The starting design is a nanobody that sits against a largely helical face of SpaK, a surface presentation of antigens protein from Shigella sonnei. All structures and binding outcomes described here are computed, not measured.

Target sequence: MSNINLVQLVRDSLFTIGCPPSIITDLDSHSAITISLDSMPAINIALVNEQVMLWANFDAPSDVKLQSSAYNILNLMLMNFSYSINELVELHRSDEYLQLRVVIKDDYVHDGIVFAEILHEFYQRMEILNEVL

Starting nanobody: EVQLVESGGGLVQPGGSLTLSCAASGSTYSLFVMAWYRQAPGKKRELVAEIRLSGRTNYMDSVKGRFTISRDNAKNSVYLQMNSLRAEDTAVYYCAARGFRFGERTSDHWGQGTLVTVSS

The two are predicted to dock like this:
Amino acid sequence: MSNINLVQLVRDSLFTIGCPPSIITDLDSHSAITISLDSMPAINIALVNEQVMLWANFDAPSDVKLQSSAYNILNLMLMNFSYSINELVELHRSDEYLQLRVVIKDDYVHDGIVFAEILHEFYQRMEILNEVL
Amino acid sequence: EVQLVESGGGLVQPGGSLTLSCAASGSTYSLFVMAWYRQAPGKKRELVAEIRLSGRTNYMDSVKGRFTISRDNAKNSVYLQMNSLRAEDTAVYYCAARGFRFGERTSDHWGQGTLVTVSS
């Protein structure tokens, strides 16, 4: 496992995207890196078991809303995500959240340009989910 | 406002080669994906090849090994080298690009198209 400087990876990625690094919430050594967004949940990035994980926490929908959106959510979750260890973006449910989550293959966490592409694709999945909830 | 201008289309014999070019202008953000689509008469527009900012590529099955997509990030340009052309490759070829910036809706941009005719 190569050393990963997650903060620098994220900064390089934002530079590639052309966004100012000020959208990163300053982080202590014990918390996830957070990319703050205005109209959607933040993107959270952390090392978990030496793997890079991304996640976003959407407010849990009512059962009625979930039922009415089920087909669109299924189509979203069937989309291939080639950067992840299992080729998919995952959906995890809790009492408070419906969470999009992905664990990134080690091959893709060493180049800020590649990681920017990952952020781009994850953001697109967030946009789709945001539209259907 | 992003503008995409294609060039390089024309008439070519089966087995021949052609290079399509597309230059993007007017972007204030990175064009993360650049791609070539094609549309034959009476058919749906289909993705031919795409290339990401990193140089990663994806091709439709029927063109693998015959077509090569490349990009020049300094010029915001994308190219499609088409070899071993077949009659079924006859179509209008469209350049497409996708820009990305957090806090903005991702948007697709399209060129006007360039005609490729493969005819004996």

Residues are numbered sequentially along each chain, without an antibody scheme. The binder's CDR1 lies near target Ile17 and His120, while CDR2 makes polar contacts with target Glu117 and Glu121. CDR3 sets Phe100 and Phe102 against a hydrophobic patch around target Tyr123 and also reaches target Glu127 and Glu131. Each variant is built on the incumbent, the best design so far.

## Variant 1: S54L, F100Y

Binder Ser54 hydrogen-bonds to target Glu117, and binder Phe100 rests against target Ile17, Leu119, His120 and Tyr123. The variant underperforms the starting design by a wide margin in silico and is discarded. No reliable pose emerges. Leucine cannot make serine's side-chain hydrogen bond, and tyrosine may bury a hydroxyl unfavorably, so either could be responsible.

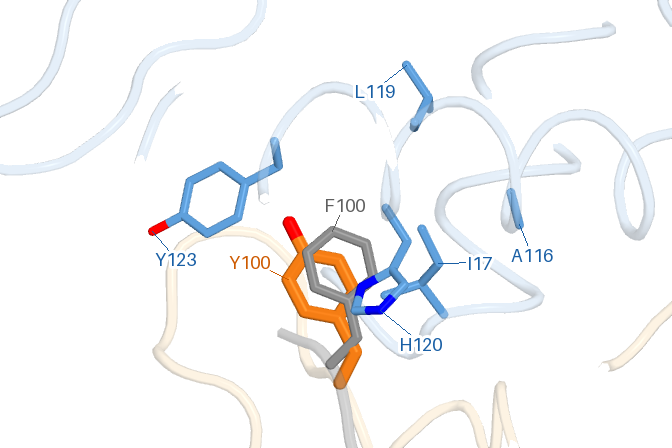
F100Y beside target Ile17, Leu119, His120 and Tyr123, with the old side chain gray, the new one orange and target residues blue. The close-ups each come from a single predicted structure, whose polar contacts are dashed; the text counts only contacts that most of the models share.

## Variant 2: S30V, F102L, T106I

Binder Ser30 hydrogen-bonds to the backbone of target Thr16, and binder Thr106 to target Glu127. Binder Phe102 spreads across the hydrophobic patch, including target Leu14, Ile23 and Ile43. In silico, this combination far outperforms the start and becomes the incumbent.

Binder Val30 only grazes the target, and Leu102 covers a smaller area at target Ile17, Cys19, Ile35 and Tyr123. Binder Ile106 keeps the backbone bond to target Glu127 and packs against it, Tyr123 and Gln124. That added packing plausibly helps, though no mutation is isolated.

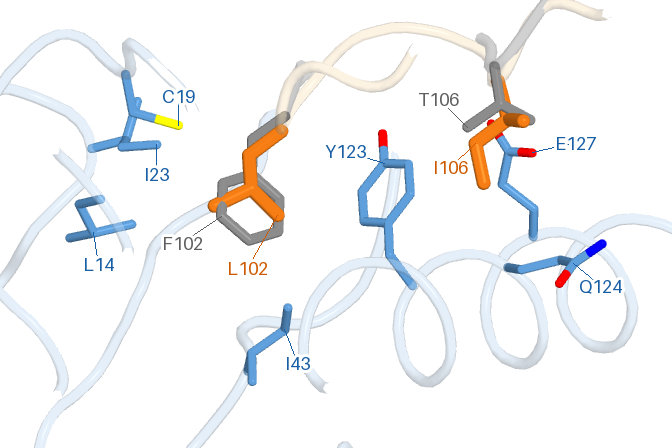
F102L and T106I with target Leu14, Cys19, Tyr123, Gln124 and Glu127.

## Variant 3: F32M, L53D, R56Y

Binder Phe32 contacts target Ile17, Ala116, Glu117 and His120. Binder Leu53 leans on target Ile113, and binder Arg56 hydrogen-bonds to target Ser82 and Tyr83. The trio underperforms badly in silico and is dropped. Its placement is uncertain, but an aspartate between hydrophobic Ile113 and acidic Glu117 of the target is a plausible liability.

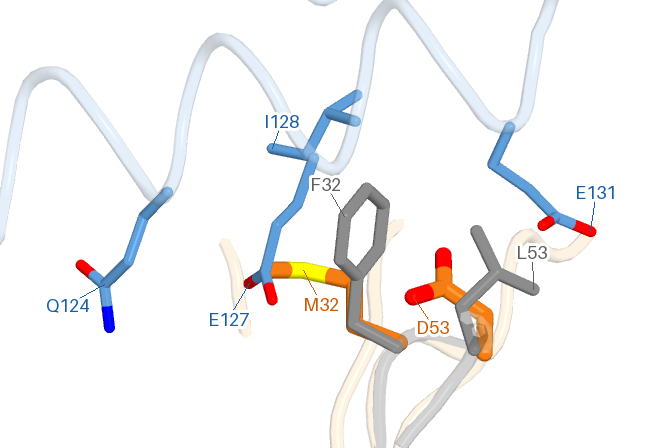
F32M and L53D, with the old binder overlaid on the new pose, near target Gln124, Glu127, Ile128 and Glu131.

## Variant 4: F32M, R101K

The mutation of binder Phe32, beside target His120, is now paired with one at binder Arg101, which brushes target Ile17 and Tyr123. The pair outperforms the incumbent in silico and is carried forward. Binder Met32 retains target Ala116, Glu117 and His120, while binder Val30 settles onto target Ile17 and binder Lys101 stays peripheral. Flexible methionine may let CDR1 seat better, although the lysine could also contribute.

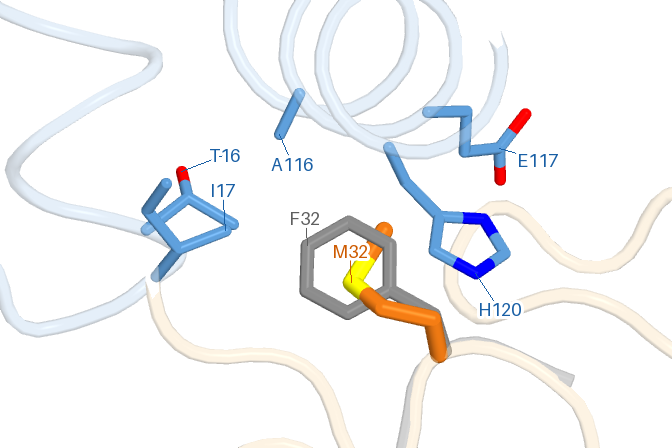
F32M with target Thr16, Ile17, Ala116, Glu117 and His120.

## Variant 5: L31I, R52K

Binder Leu31 has no lasting target contact, whereas Arg52 lies against target Glu117 and forms a salt bridge with target Glu121. The result is a tie in silico, so the incumbent stays. Binder Ile31 remains unengaged. Binder Lys52 preserves arginine's contacts, which may explain the tie, and its added hydrogen bond to target Tyr83 brings no evident gain.

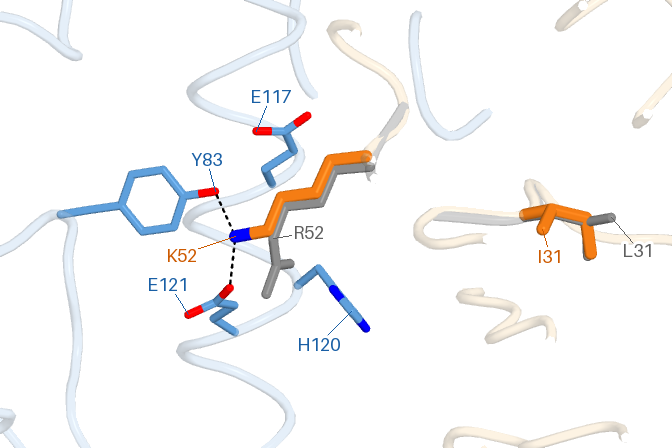
R52K and L31I with target Tyr83, Glu117, His120 and Glu121.

## Variant 6: V33I, R52K

Binder Val33 scarcely reaches target His120, and binder Arg52 pairs with target Glu121. This variant slightly outperforms the incumbent in silico and replaces it. Binder Ile33 now packs against target His120, binder Lys52 again bonds to target Tyr83, and binder Leu102 meets target Leu37. Since R52K made no difference alongside L31I, isoleucine's extra reach is the likelier source of the small gain.

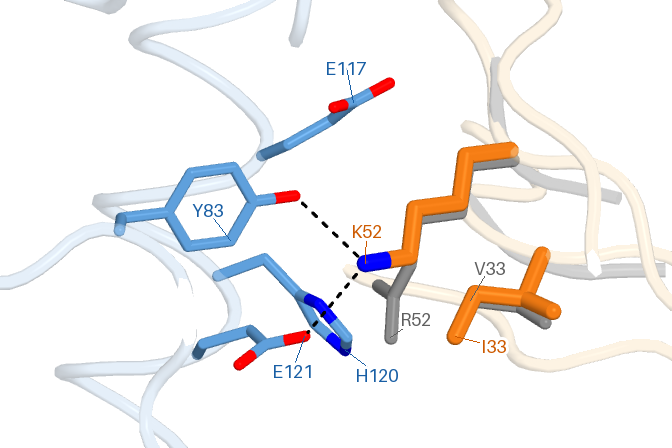
R52K and V33I with target Tyr83, Glu117, His120 and Glu121.

## Variant 7: K52T, R56I, I106S

Binder Lys52 bridges to target Glu121, binder Arg56 now rests on target Tyr108, and binder Ile106 lies along target His120, Tyr123, Gln124 and Glu127. The variant greatly underperforms in silico and is set aside. Binder Thr52 and Ser106 hydrogen-bond to target Glu117 and Glu127 respectively, but binder Ile56 hardly engages. The salt bridge, much packing and CDR3's backbone bonds to target Tyr123 all disappear, and these losses probably add up.

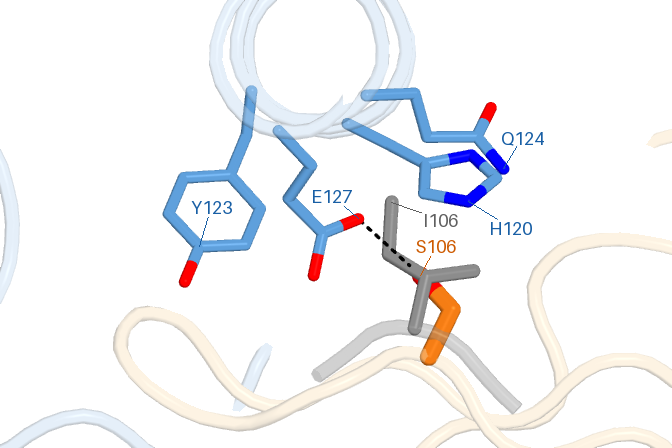
I106S with target His120, Tyr123, Gln124 and Glu127.

## Variant 8: V30L, M32V

Binder Val30 touches target Ile17, and binder Met32 spans target Ala116, Glu117 and His120. In silico the variant matches the incumbent, which is retained. Binder Leu30 adds target Thr16, while binder Val32 keeps only target His120, and the salt bridge to target Glu121 lapses. The contacts do not readily explain why these losses are tolerated.

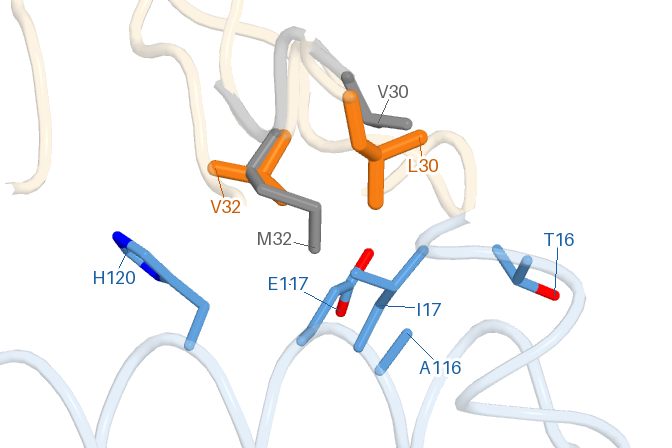
M32V and V30L with target Thr16, Ile17, Ala116, Glu117 and His120.

## Variant 9: K101R, L102F

Binder Lys101 skims target Tyr123, and binder Leu102 contacts target Cys19, Leu37 and Tyr123. Restoring both starting residues yields a design that underperforms in silico and is not kept. Binder Arg101 remains marginal, while Phe102 regains its broad hydrophobic footprint. Contacts alone do not account for the decline: touching more surface need not improve predicted binding.

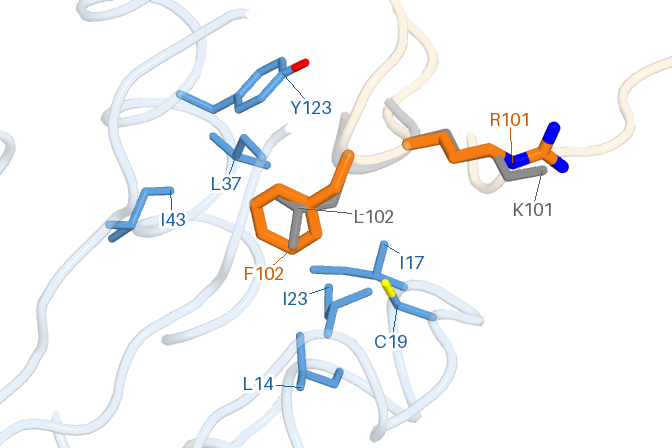
L102F and K101R with target Leu14, Ile17, Cys19, Leu37 and Tyr123.

## Variant 10: M32P, R56S

Binder Met32 sits against target Ala116, Glu117 and His120, and binder Arg56 against target Tyr108. A slight underperformance in silico leaves the incumbent in place. Binder Pro32 reaches only target His120, and binder Ser56 has no stable partner. Valine at position 32 lost similar packing without a net penalty, so proline's backbone constraint may matter.

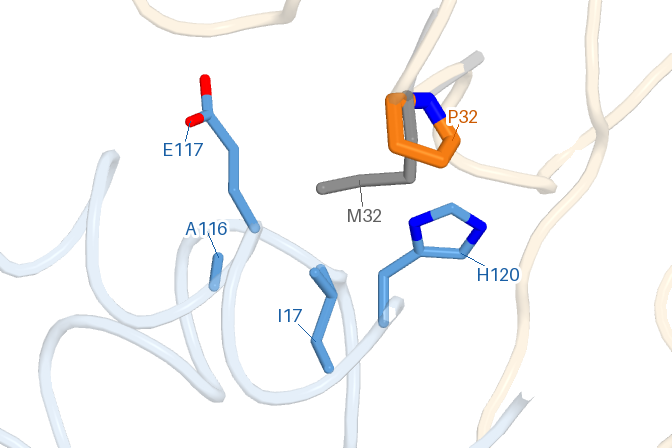
M32P with target Ile17, Ala116, Glu117 and His120.

## Variant 11: K52R, R56S

Binder Lys52 engages target Tyr83, Glu117 and Glu121, while binder Arg56 touches target Tyr108. The variant comes out level in silico and is not adopted. Binder Arg52 keeps the salt bridge and Ser56 disengages, suggesting that the contact with target Tyr108 is dispensable.

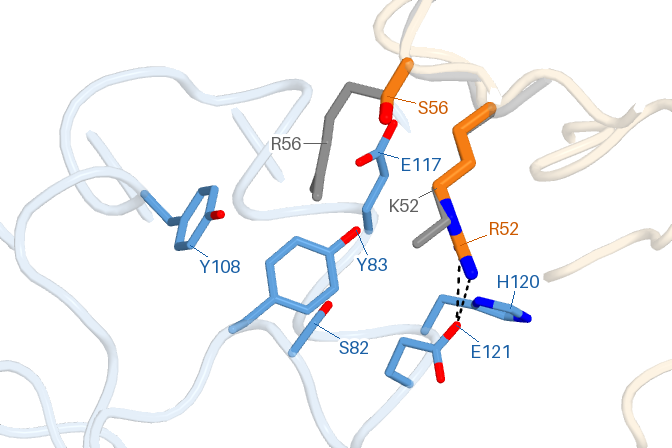
K52R and R56S with target Tyr83, Tyr108, Glu117 and Glu121.

## Variant 12: M32I, L102F, G103M

Binder Met32 lies by target Ala116, binder Leu102 occupies the hydrophobic patch, and the backbone of binder Gly103 bonds to target Tyr123. Performance in silico is essentially unchanged, and the incumbent stands. Binder Ile32 loses target Ala116, binder Phe102 spreads out again, and binder Met103 adds target Leu37 and Asp38 while keeping the backbone bond. Gains and costs may cancel here.

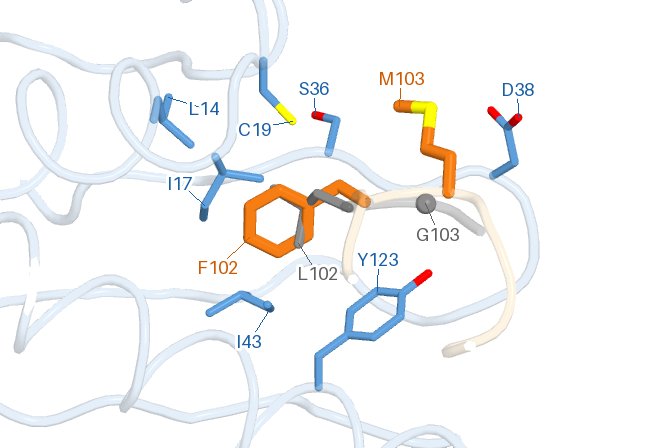
L102F and G103M with target Leu14, Ile17, Cys19, Asp38 and Tyr123.

## Variant 13: K52R, R105S

Binder Lys52 and Arg105 form salt bridges with target Glu121 and Glu131, respectively. This pair draws even with the incumbent in silico and is left behind. Binder Arg52 maintains its bridge, but Ser105 merely brushes target Glu127. The bridge to target Glu131 therefore seems to contribute little.

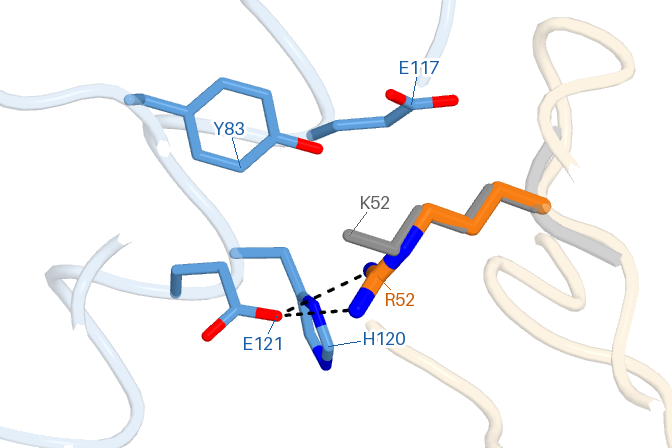
K52R with target Tyr83, Glu117, His120 and Glu121.

## Variant 14: R56G, I106S

Binder Arg56 meets target Tyr108, and binder Ile106 covers the target helix around Gln124. In silico the variant underperforms, so neither mutation is kept. Binder Gly56 loses contact, Ser106 trades packing for a side-chain hydrogen bond to target Glu127, and the bridges to target Glu121 and Glu131 vanish. Because position 56 tolerated serine, losing isoleucine is the likelier cause, though glycine could also loosen CDR2.

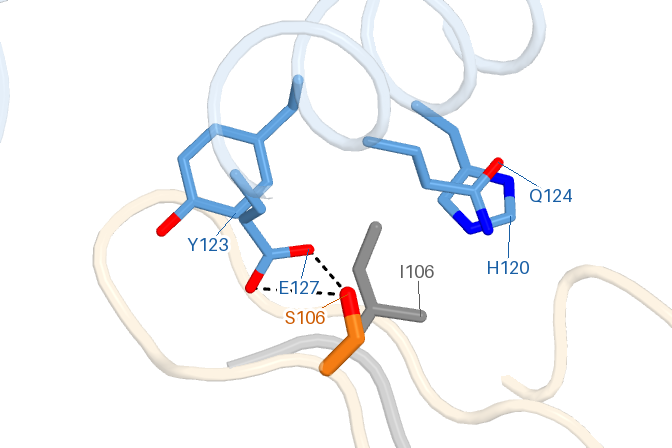
I106S with target His120, Tyr123, Gln124 and Glu127.

## Variant 15: I33K, K52R

Binder Ile33 presses on target His120, and binder Lys52 pairs with target Glu121. The incumbent outperforms this variant in silico and remains. Binder Lys33 and Arg52 both bridge to target Glu121, but position 33 gives up its packing. R52K and its reverse made little difference elsewhere, so crowding another positive charge into this spot is the probable cost.

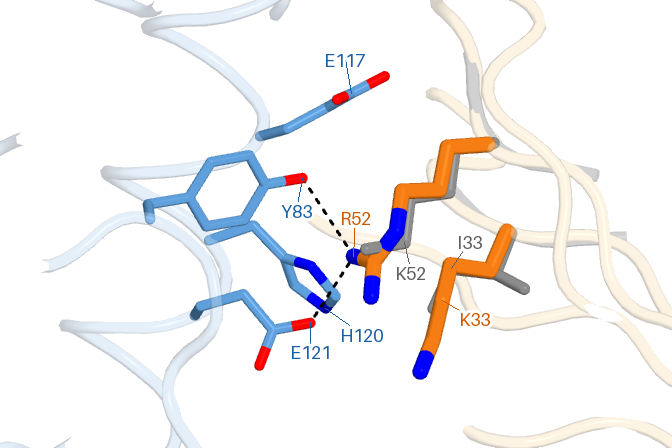
K52R and I33K with target Tyr83, Glu117, His120 and Glu121.

## Variant 16: R56G, F100L

Binder Arg56 rests on target Tyr108, while binder Phe100 nestles among target Ile17, Leu119, His120 and Tyr123. The variant underperforms heavily in silico and is rejected. Binder Leu100 no longer reaches target Leu119, binder Gly56 is unengaged, and the bridge to target Glu121 is lost. Leucine probably underfills the ring's site, though its effect cannot be separated from glycine's.

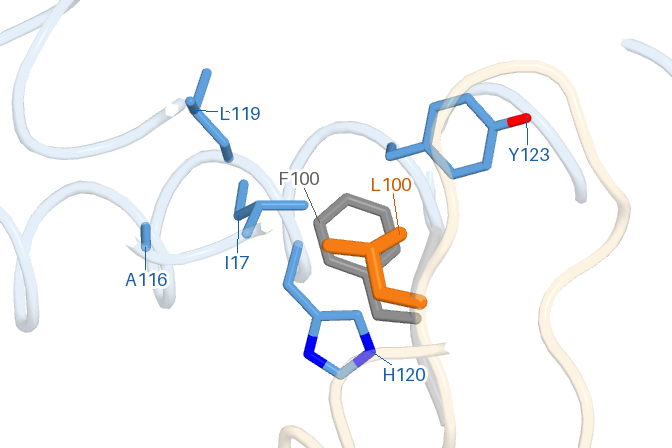
F100L with target Ile17, Ala116, Leu119, His120 and Tyr123.

## The resulting design

Variant 6 is the overall best. It carries S30V, F32M, V33I, R52K, R101K, F102L and T106I, far outperforms the start in silico, and has a confidently predicted interface.

Final nanobody: EVQLVESGGGLVQPGGSLTLSCAASGSTYVLMIMAWYRQAPGKKRELVAEIKLSGRTNYMDSVKGRFTISRDNAKNSVYLQMNSLRAEDTAVYYCAARGFKLGERISDHWGQGTLVTVSS

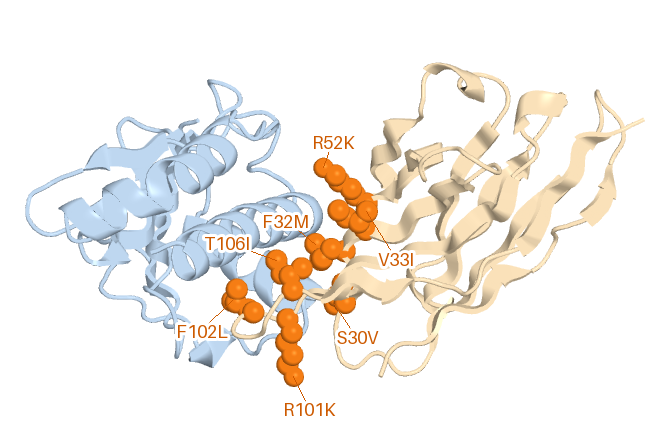
The whole final complex, with the target pale blue, the binder pale orange and side chains that differ from the start as orange spheres.

## What SpaK wants from a binder

The predictions favor hydrophobic packing around target Ile17, His120 and Tyr123. On the binder, that means phenylalanine at 100, isoleucine at 106 and leucine at 102, where a larger ring brings no evident advantage. Nonpolar side chains at binder positions 30, 32 and 33 support this core, with some latitude in shape.

Among polar contacts, the favored designs keep lysine or arginine at binder position 52 facing target Glu121, hydrogen bonds from binder Ser54 to target Glu117, and CDR3 backbone bonds to target Tyr123 and Glu127. Binder Arg56 and Arg105 appear replaceable by serine.

The predictions discourage tyrosine or leucine at binder position 100, serine at 106, lysine at 33, threonine at 52, aspartate at 53, leucine at 54 and glycine at 56. Each was tested alongside other mutations, so these cautions remain inferences.